A binder for this site on the DUF2513 domain-containing protein of Enterococcus faecium had to reconcile two kinds of chemistry. Acidic side chains and serine hydroxyls, which are costly to strip of water, lay beside aromatic and aliphatic groups that favor burial.

The target sequence was: MDTKEYFEIYSVIINVFEKNNPKDMSDLFSELHDTDFIQSRLNNDFPPEELSKFTLNTVDNLLSDGLIRGKKIATKSGPIYIFDGLTTEGRKFLLNTNNKSGQFVEYVRDNGIPLDPTSISKAVINFLYFVFRKKPQ

The starting minibinder, 69 residues long, was: MSELEKLAEETREYVDLMDDEDKVEFHSIAQRLGEAQFVRGKFTEEDKKEIEILKKLKKKYKKKYKELQ

Computed backbone of the complex, before any changes:
């Protein structure tokens, strides 16, 4: 799976938060599974485990940066996630994903970012902050 | 949609009635089963045991809900 496809998956995830307002991770996986984009990737181009890991890492980053409301609760069997919608800032990030995948590919290449789901999910948010809040020159 | 998705959605309707231990158990199990369906598309025998736990949680709190009416 290439860098551009990861950015497109990020855009699908944040759109699902906006349109479907999932309440927890189970709800999010269900809504993602129903999108045409994710269904085509699961079967042909993208391993489901990498999609799941990227989705979890993206959710962590969205919570940590205040782009979605919710909780991450530590338990003996691992963290659980509860969501309460996009924040105003999260909605602004949705608006800034359009037509940015080419610039994101260059950003990843120029910064030597590894193509694993953890590194790429952080890179997406850092890129969007670069584009959106800090105004690239 | 799927039987798991429907079971989780129906059980979630009672989450505000759950004590803290049962809330954690519900969210943990629903999250694991949701990921399992997303990644594997099928359930192991251990997953099926967890589906039965969800069914029990739904039944327990559906009864509690009726008692509060």
């Amino acid at each position: 799976m290439d860098t551009k496809e990861y950015f497109e998956i990020y855009s699908v995830i944040i759109n699902v938060f906006e349109k479907n307002n999932p309440k927890d991770m189970s709800d999010l996986f269900s809504e993602l599974h129903d999108t045409d984009f994710i269904q085509s990737r699961l079967n042909n181009d993208f391993p489901p485990e990498e999609l799941s890991k990227f989705t979890l890492n993206t959710v962590d980053n969205l919570l940590s940066d205040g782009l979605i409301r919710g909780k991450k609760i530590a338990t003996k069997s691992g963290p659980i996630y509860i969501f309460d919608g996009l924040t105003t800032e999260g909605r602004k990030f949705l608006l800034n994903t359009n037509n940015k995948s080419g610039q994101f590919v260059e950003y990843v290449r120029d910064n030597g970012i590894p193509l694993d789901p953890t590194s790429i999910s952080k890179a997406v948010i850092n890129f969007l902050y670069f584009v959106f809040r800090k105004k690239p020159q | 949609m799927s039987e798991l998705e429907k079971l989780a959605e129906e059980t979630r309707e009672y989450v505000d009635l759950m004590d803290d231990e049962d809330k954690v158990e519900f969210h943990s199990i629903a999250q694991r089963l949701g990921e399992a369906q997303f990644v594997r598309g099928k359930f192991t025998e251990e997953d099926k045991k967890e589906i039965e736990i969800l069914k029990k949680l739904k039944k327990k709190y559906k009864k509690k809900y009726k008692e509060l009416q």

The binder met the target through its first two helices. Each candidate was made from the parent sequence, meaning the best design so far, and compared with it. All structures and outcomes described here reflect a computational model's picture of the interface, and none was measured in a laboratory.

The first candidate carried A30S in helix 2, where the alanine's backbone formed a hydrogen bond with target S26. It came out level with the parent sequence in the prediction and was not retained. Serine kept the backbone bond, and its hydroxyl added no contact.

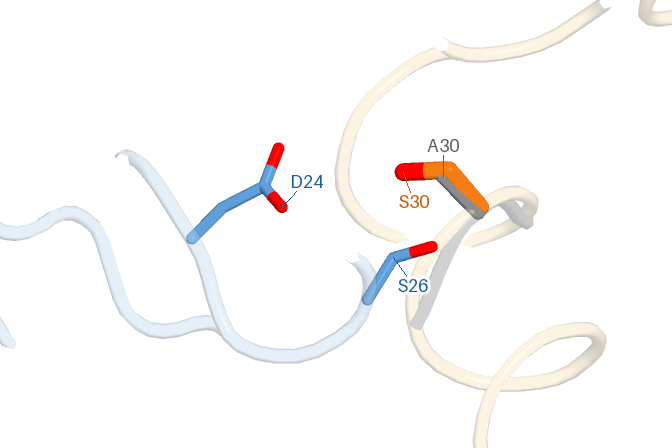
A30S is shown near target D24 and S26, with the old side chain gray, the new one orange and target residues blue. These views use one predicted model apiece and draw its polar contacts as dashes; a bond that most other predictions lack is treated as absent in the text.

In helix 1, E5D shortened a glutamate that lay against target S30, hydrogen-bonded to it and approached the like charge of target D34. The candidate came out ahead and became the parent sequence. Aspartate preserved the hydrogen bond without the close approach to D34, so reduced repulsion probably outweighed the loss of binder A30's backbone bond.

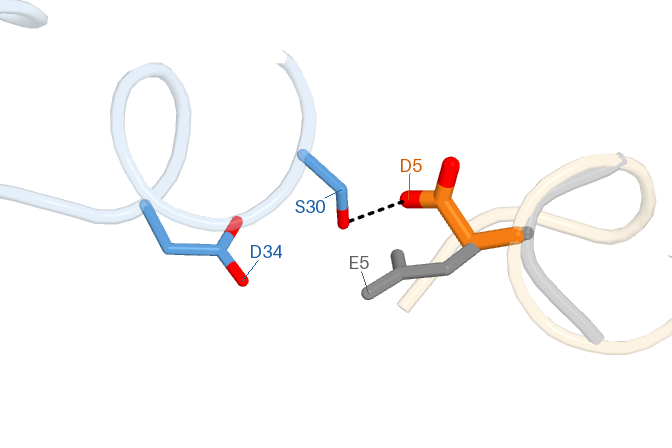
E5D is shown with target S30 and D34.

E35R reversed the charge of a helix 2 residue that rested on target F29 and hydrogen-bonded to target S52. The prediction was essentially unchanged, and glutamate stayed. Arginine kept both partners, reached target L56 and formed a salt bridge with target E49, but these extra contacts brought no evident advantage.

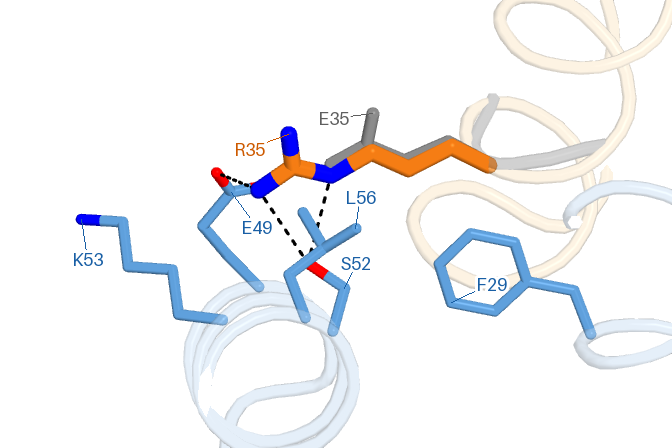
E35R is shown among target F29, E49, S52, K53 and L56.

A8L and Q31R were introduced together. A8, in helix 1, had grazed target S26, while Q31, in helix 2, lay against target M25 and hydrogen-bonded to the backbone of target P79 and Y81. The pair fell far behind. Leucine found no stable partner, and arginine kept only M25. Losing the backbone bonds was a plausible cause, although the effects of the two mutations could not be separated.

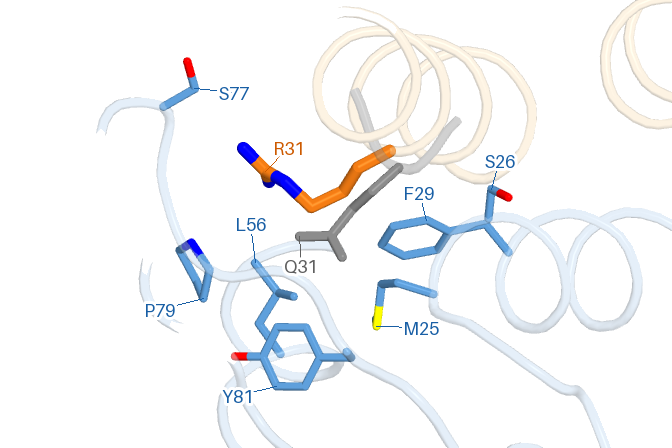
Q31R is shown with target residues including M25, P79 and Y81.

A8G removed the methyl group from the alanine at the edge of target S26. This candidate came out far behind in the prediction. Glycine made no lasting contact, binder R12 no longer lay against target D27, and binder H27 lost target D24. Alanine may have steadied helix 1 and positioned these residues in a way that flexible glycine could not.

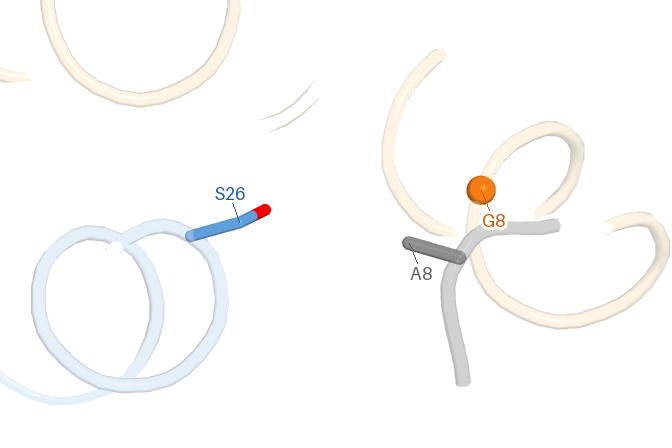
A8G is shown beside target S26.

R12Y replaced a helix 1 arginine that lay along target K23 and D27, formed a salt bridge with target D24 and hydrogen-bonded to target S26. The prediction placed it far behind the parent sequence. Tyrosine retained only K23, and binder H27 and R32 lost their hydrogen bonds. A neutral ring was presumably a poor substitute for a cation beside two aspartates.

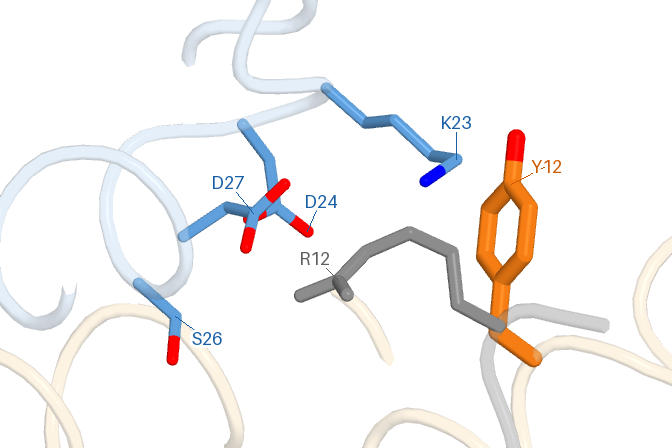
R12Y is shown with target K23, D24, S26 and D27.

The next candidate combined A30K and Q31F, exchanging an alanine that only brushed target S26 and the glutamine that touched target M25 and bonded to the backbone of target P79 and Y81. It came out behind. Lysine formed salt bridges with target D24 and D27, and phenylalanine met target M25, L56 and Y81, but the glutamine's hydrogen bonds were gone. Binder R12 and H27 also lost contacts with the aspartates, perhaps through competition from lysine, so either mutation could have been responsible.

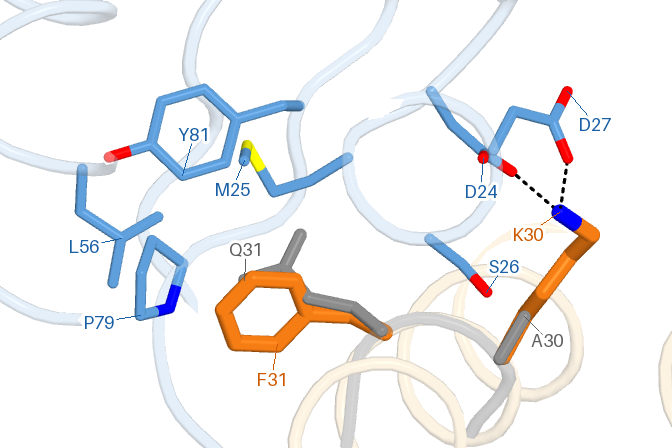
Q31F and A30K are shown with target residues including D24, M25, D27, L56 and Y81.

G34V and F38Q altered helix 2 where glycine lay just within reach of target F29 and phenylalanine nestled among target F29, H33, I38, L51 and S52. The candidate finished far behind. It could not be placed reliably on the target, so no new contacts could be assigned. Crowding by valine, loss of aromatic burial or both may have been the cause.

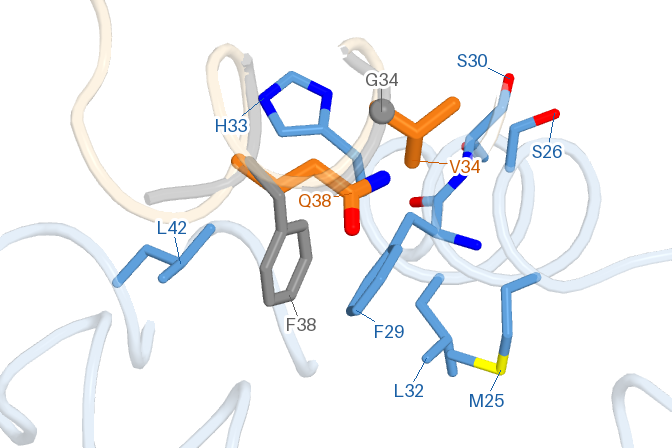
F38Q and G34V, overlaid on the earlier design's pose, are shown with target residues including F29 and H33.

R12K kept the positive charge of the arginine that engaged target K23, D24, S26 and D27. In the prediction it came out far behind. Lysine formed salt bridges with both aspartates but lacked the arginine's packing and its bond to S26, and binder H27 lost target D24. Charge alone was apparently insufficient without the broad, hydrogen-bonding guanidinium group.

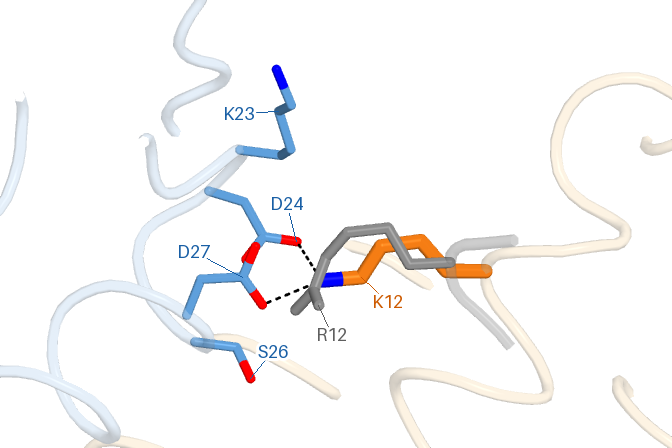
R12K is shown with target K23, D24, S26 and D27.

R32H changed a helix 2 arginine whose one contact was a hydrogen bond to target S77. The result was roughly a tie, leaving the parent sequence in place. Histidine had no persistent partner, which suggested that this bond was dispensable.

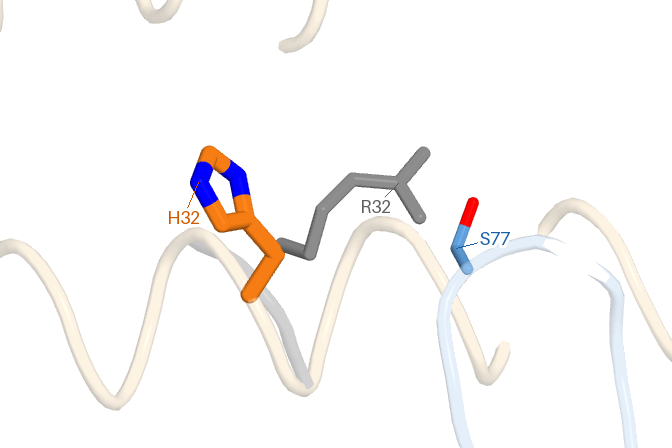
R32H is shown near target S77.

R32N put asparagine in place of the same partner of target S77. This candidate came out behind. Like histidine, asparagine made no stable contact, so the lost bond did not explain the difference. Its low helix propensity may have contributed.

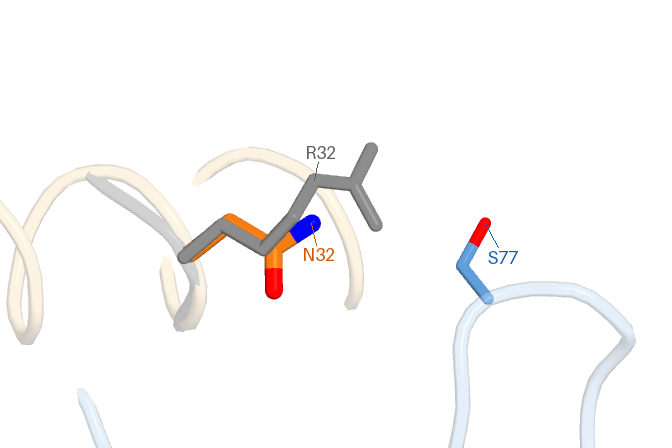
R32N is shown near target S77.

S28F enlarged a helix 2 serine that skimmed target S77 and I80. The prediction put it behind the parent sequence. The ring settled against S77 and neighboring contacts shifted: binder V24 gained target I80, while binder H27 lost target I82 and its hydrogen bond to target D24. The added bulk seemed to disturb the surrounding fit.

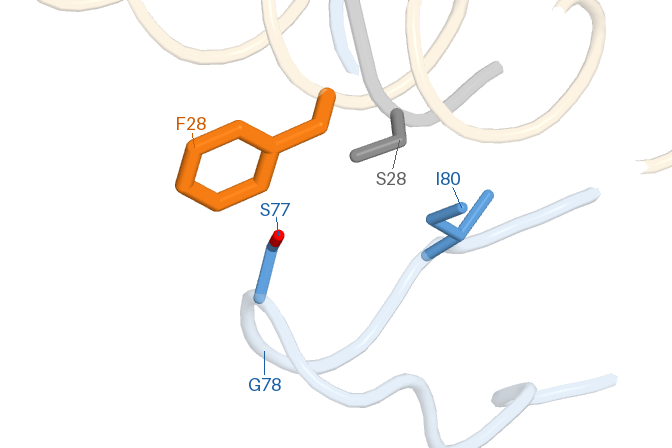
S28F is shown with target S77, G78 and I80.

R12A truncated the arginine spanning target K23, D24, S26 and D27. It trailed the parent sequence by a wide margin. Alanine held none of these partners, and binder H27 again lost target D24, consistent with arginine organizing this part of the interface.

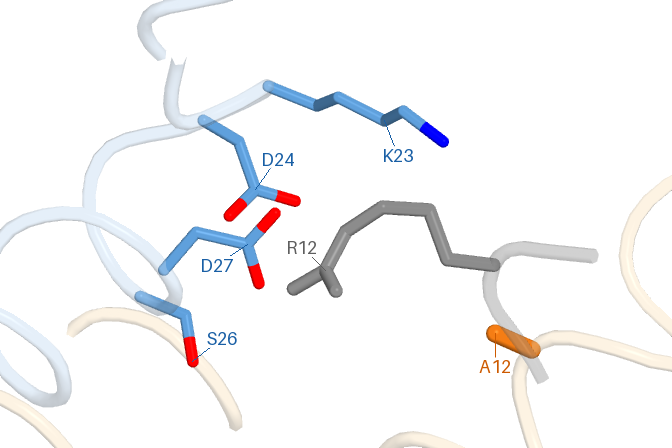
R12A is shown with target K23, D24, S26 and D27.

A30G removed the side chain of the helix 2 alanine lightly touching target S26. The candidate came out behind. Glycine formed a backbone hydrogen bond to S26, but binder D5 moved near the like charge of target D34, and binder R32 lost target S77. Since serine had been tolerated here, a loosening of the helix by glycine was a reasonable explanation.

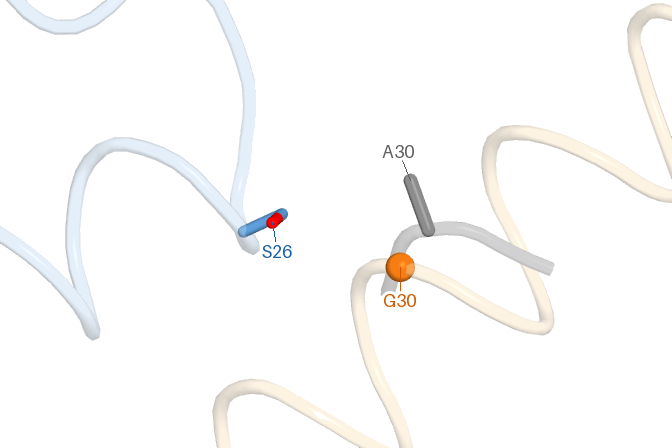
A30G is shown beside target S26.

H27F was paired with K42T. The helix 2 histidine had touched target D24 and I82 and hydrogen-bonded to D24, whereas the lysine, in a loop, had no regular partner on the target. This candidate came out ahead in the prediction, and both mutations entered the parent sequence. Phenylalanine gave up the hydrogen bond but covered target I80 as well as D24 and I82, while threonine made no lasting contact. A nonpolar ring against two isoleucines was the likelier source of the gain, though neither mutation was tested alone.

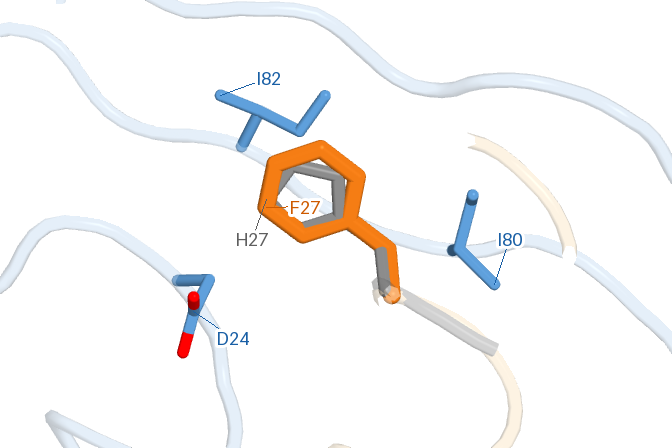
H27F is shown with target D24, I80 and I82.

V39T introduced a hydroxyl near the end of helix 2, where valine leaned on target P48 and E49. It came out neither ahead nor behind, and valine was kept. Threonine touched only P48, its similar branched shape probably being adequate at this peripheral position.

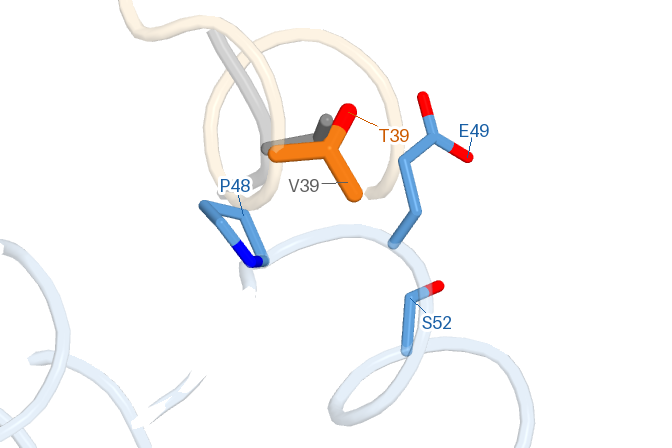
V39T is shown with target P48, E49 and S52.

L4F replaced a helix 1 leucine that had no consistent contact with the target. The candidate moved ahead and became the parent sequence. Phenylalanine only just reached target S26, while binder A30 lost its backbone bond and binder F38 lost target I38. The contacts did not explain the gain, which may have arisen from packing within the binder.

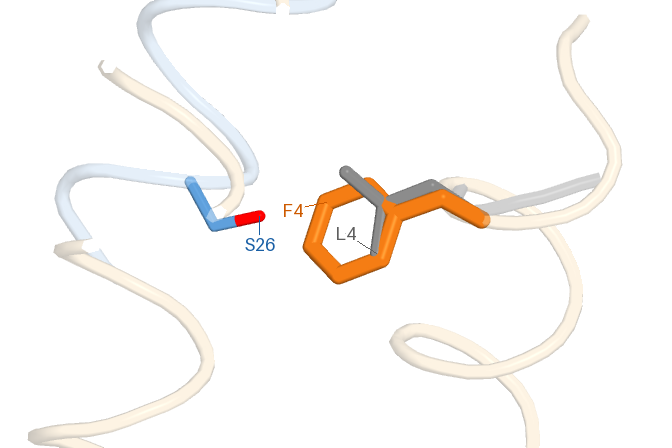
L4F is shown near target S26.

G34H added a side chain where the helix 2 glycine made glancing contact with target S26 and F29. It came out far behind in the prediction. Histidine hydrogen-bonded to S26 and pressed against both it and target S30. Although some contacts formed elsewhere, binder D5, R12 and F27 lost target S30, K23 and D24, respectively. The ring probably shifted a closely seated helix, a reading compatible with the earlier candidate containing G34V.

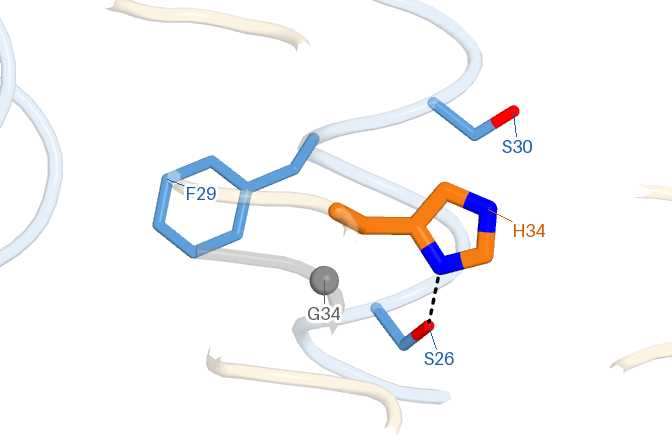
G34H is shown with target S26, F29 and S30.

R12E reversed the charge of the arginine that rested on target K23 and D27 and paired with target D24. The candidate fell far behind. Glutamate placed a negative charge near both aspartates, presumably turning attraction into repulsion.

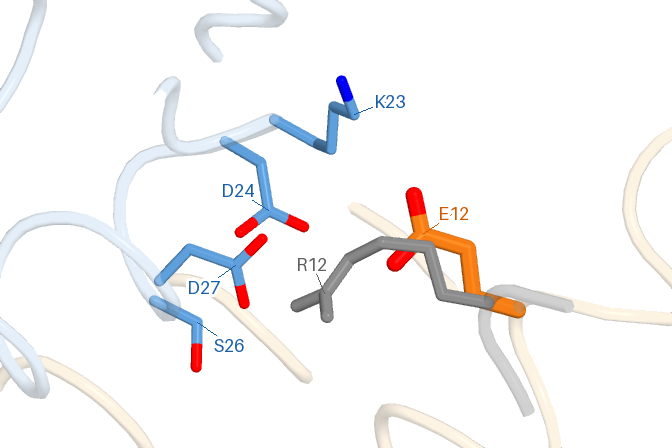
R12E is shown with target K23, D24, S26 and D27.

The best design overall carried L4F, E5D, H27F and K42T. It came out far ahead of the starting design in the prediction, with a confidently modelled interface.

Its sequence was: MSEFDKLAEETREYVDLMDDEDKVEFFSIAQRLGEAQFVRGTFTEEDKKEIEILKKLKKKYKKKYKELQ

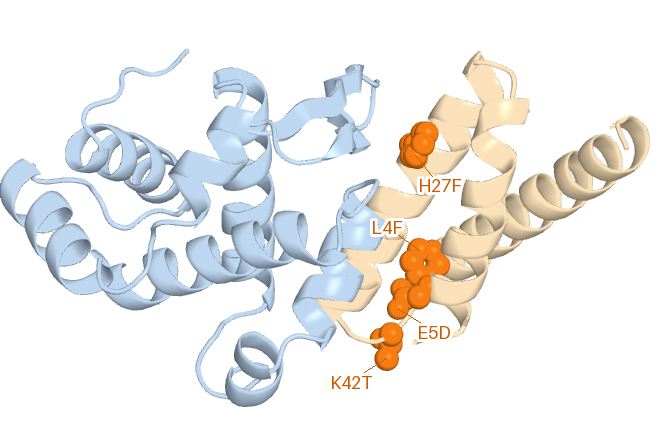
The final complex is shown with the target pale blue, the binder pale orange and side chains that differ from the start as orange spheres.

Taken together, the predictions favored a binder that met the polar part of the site with specific side chains on helix 1. Position 12 called for arginine against target K23, D24 and D27, and even lysine could not replace it. Position 5 was better served by aspartate than glutamate, bonding to target S30 while staying clear of target D34. Phenylalanine was preferred to leucine at position 4, for reasons that remained unclear.

On helix 2, the favored design placed F27 against target D24 and I82, the amide of Q31 against the backbone of target P79 and Y81, and F38 among target F29, H33, L51 and S52, although the evidence for all three came from paired mutations. Binder positions 35 and 39 tolerated the substitutions tried, and position 32 accepted histidine but not asparagine. The predictions argued against bulky replacements for binder S28 and G34, against glycine at binder positions 8 and 30, and against any loss of R12, even in exchange for an additional salt bridge.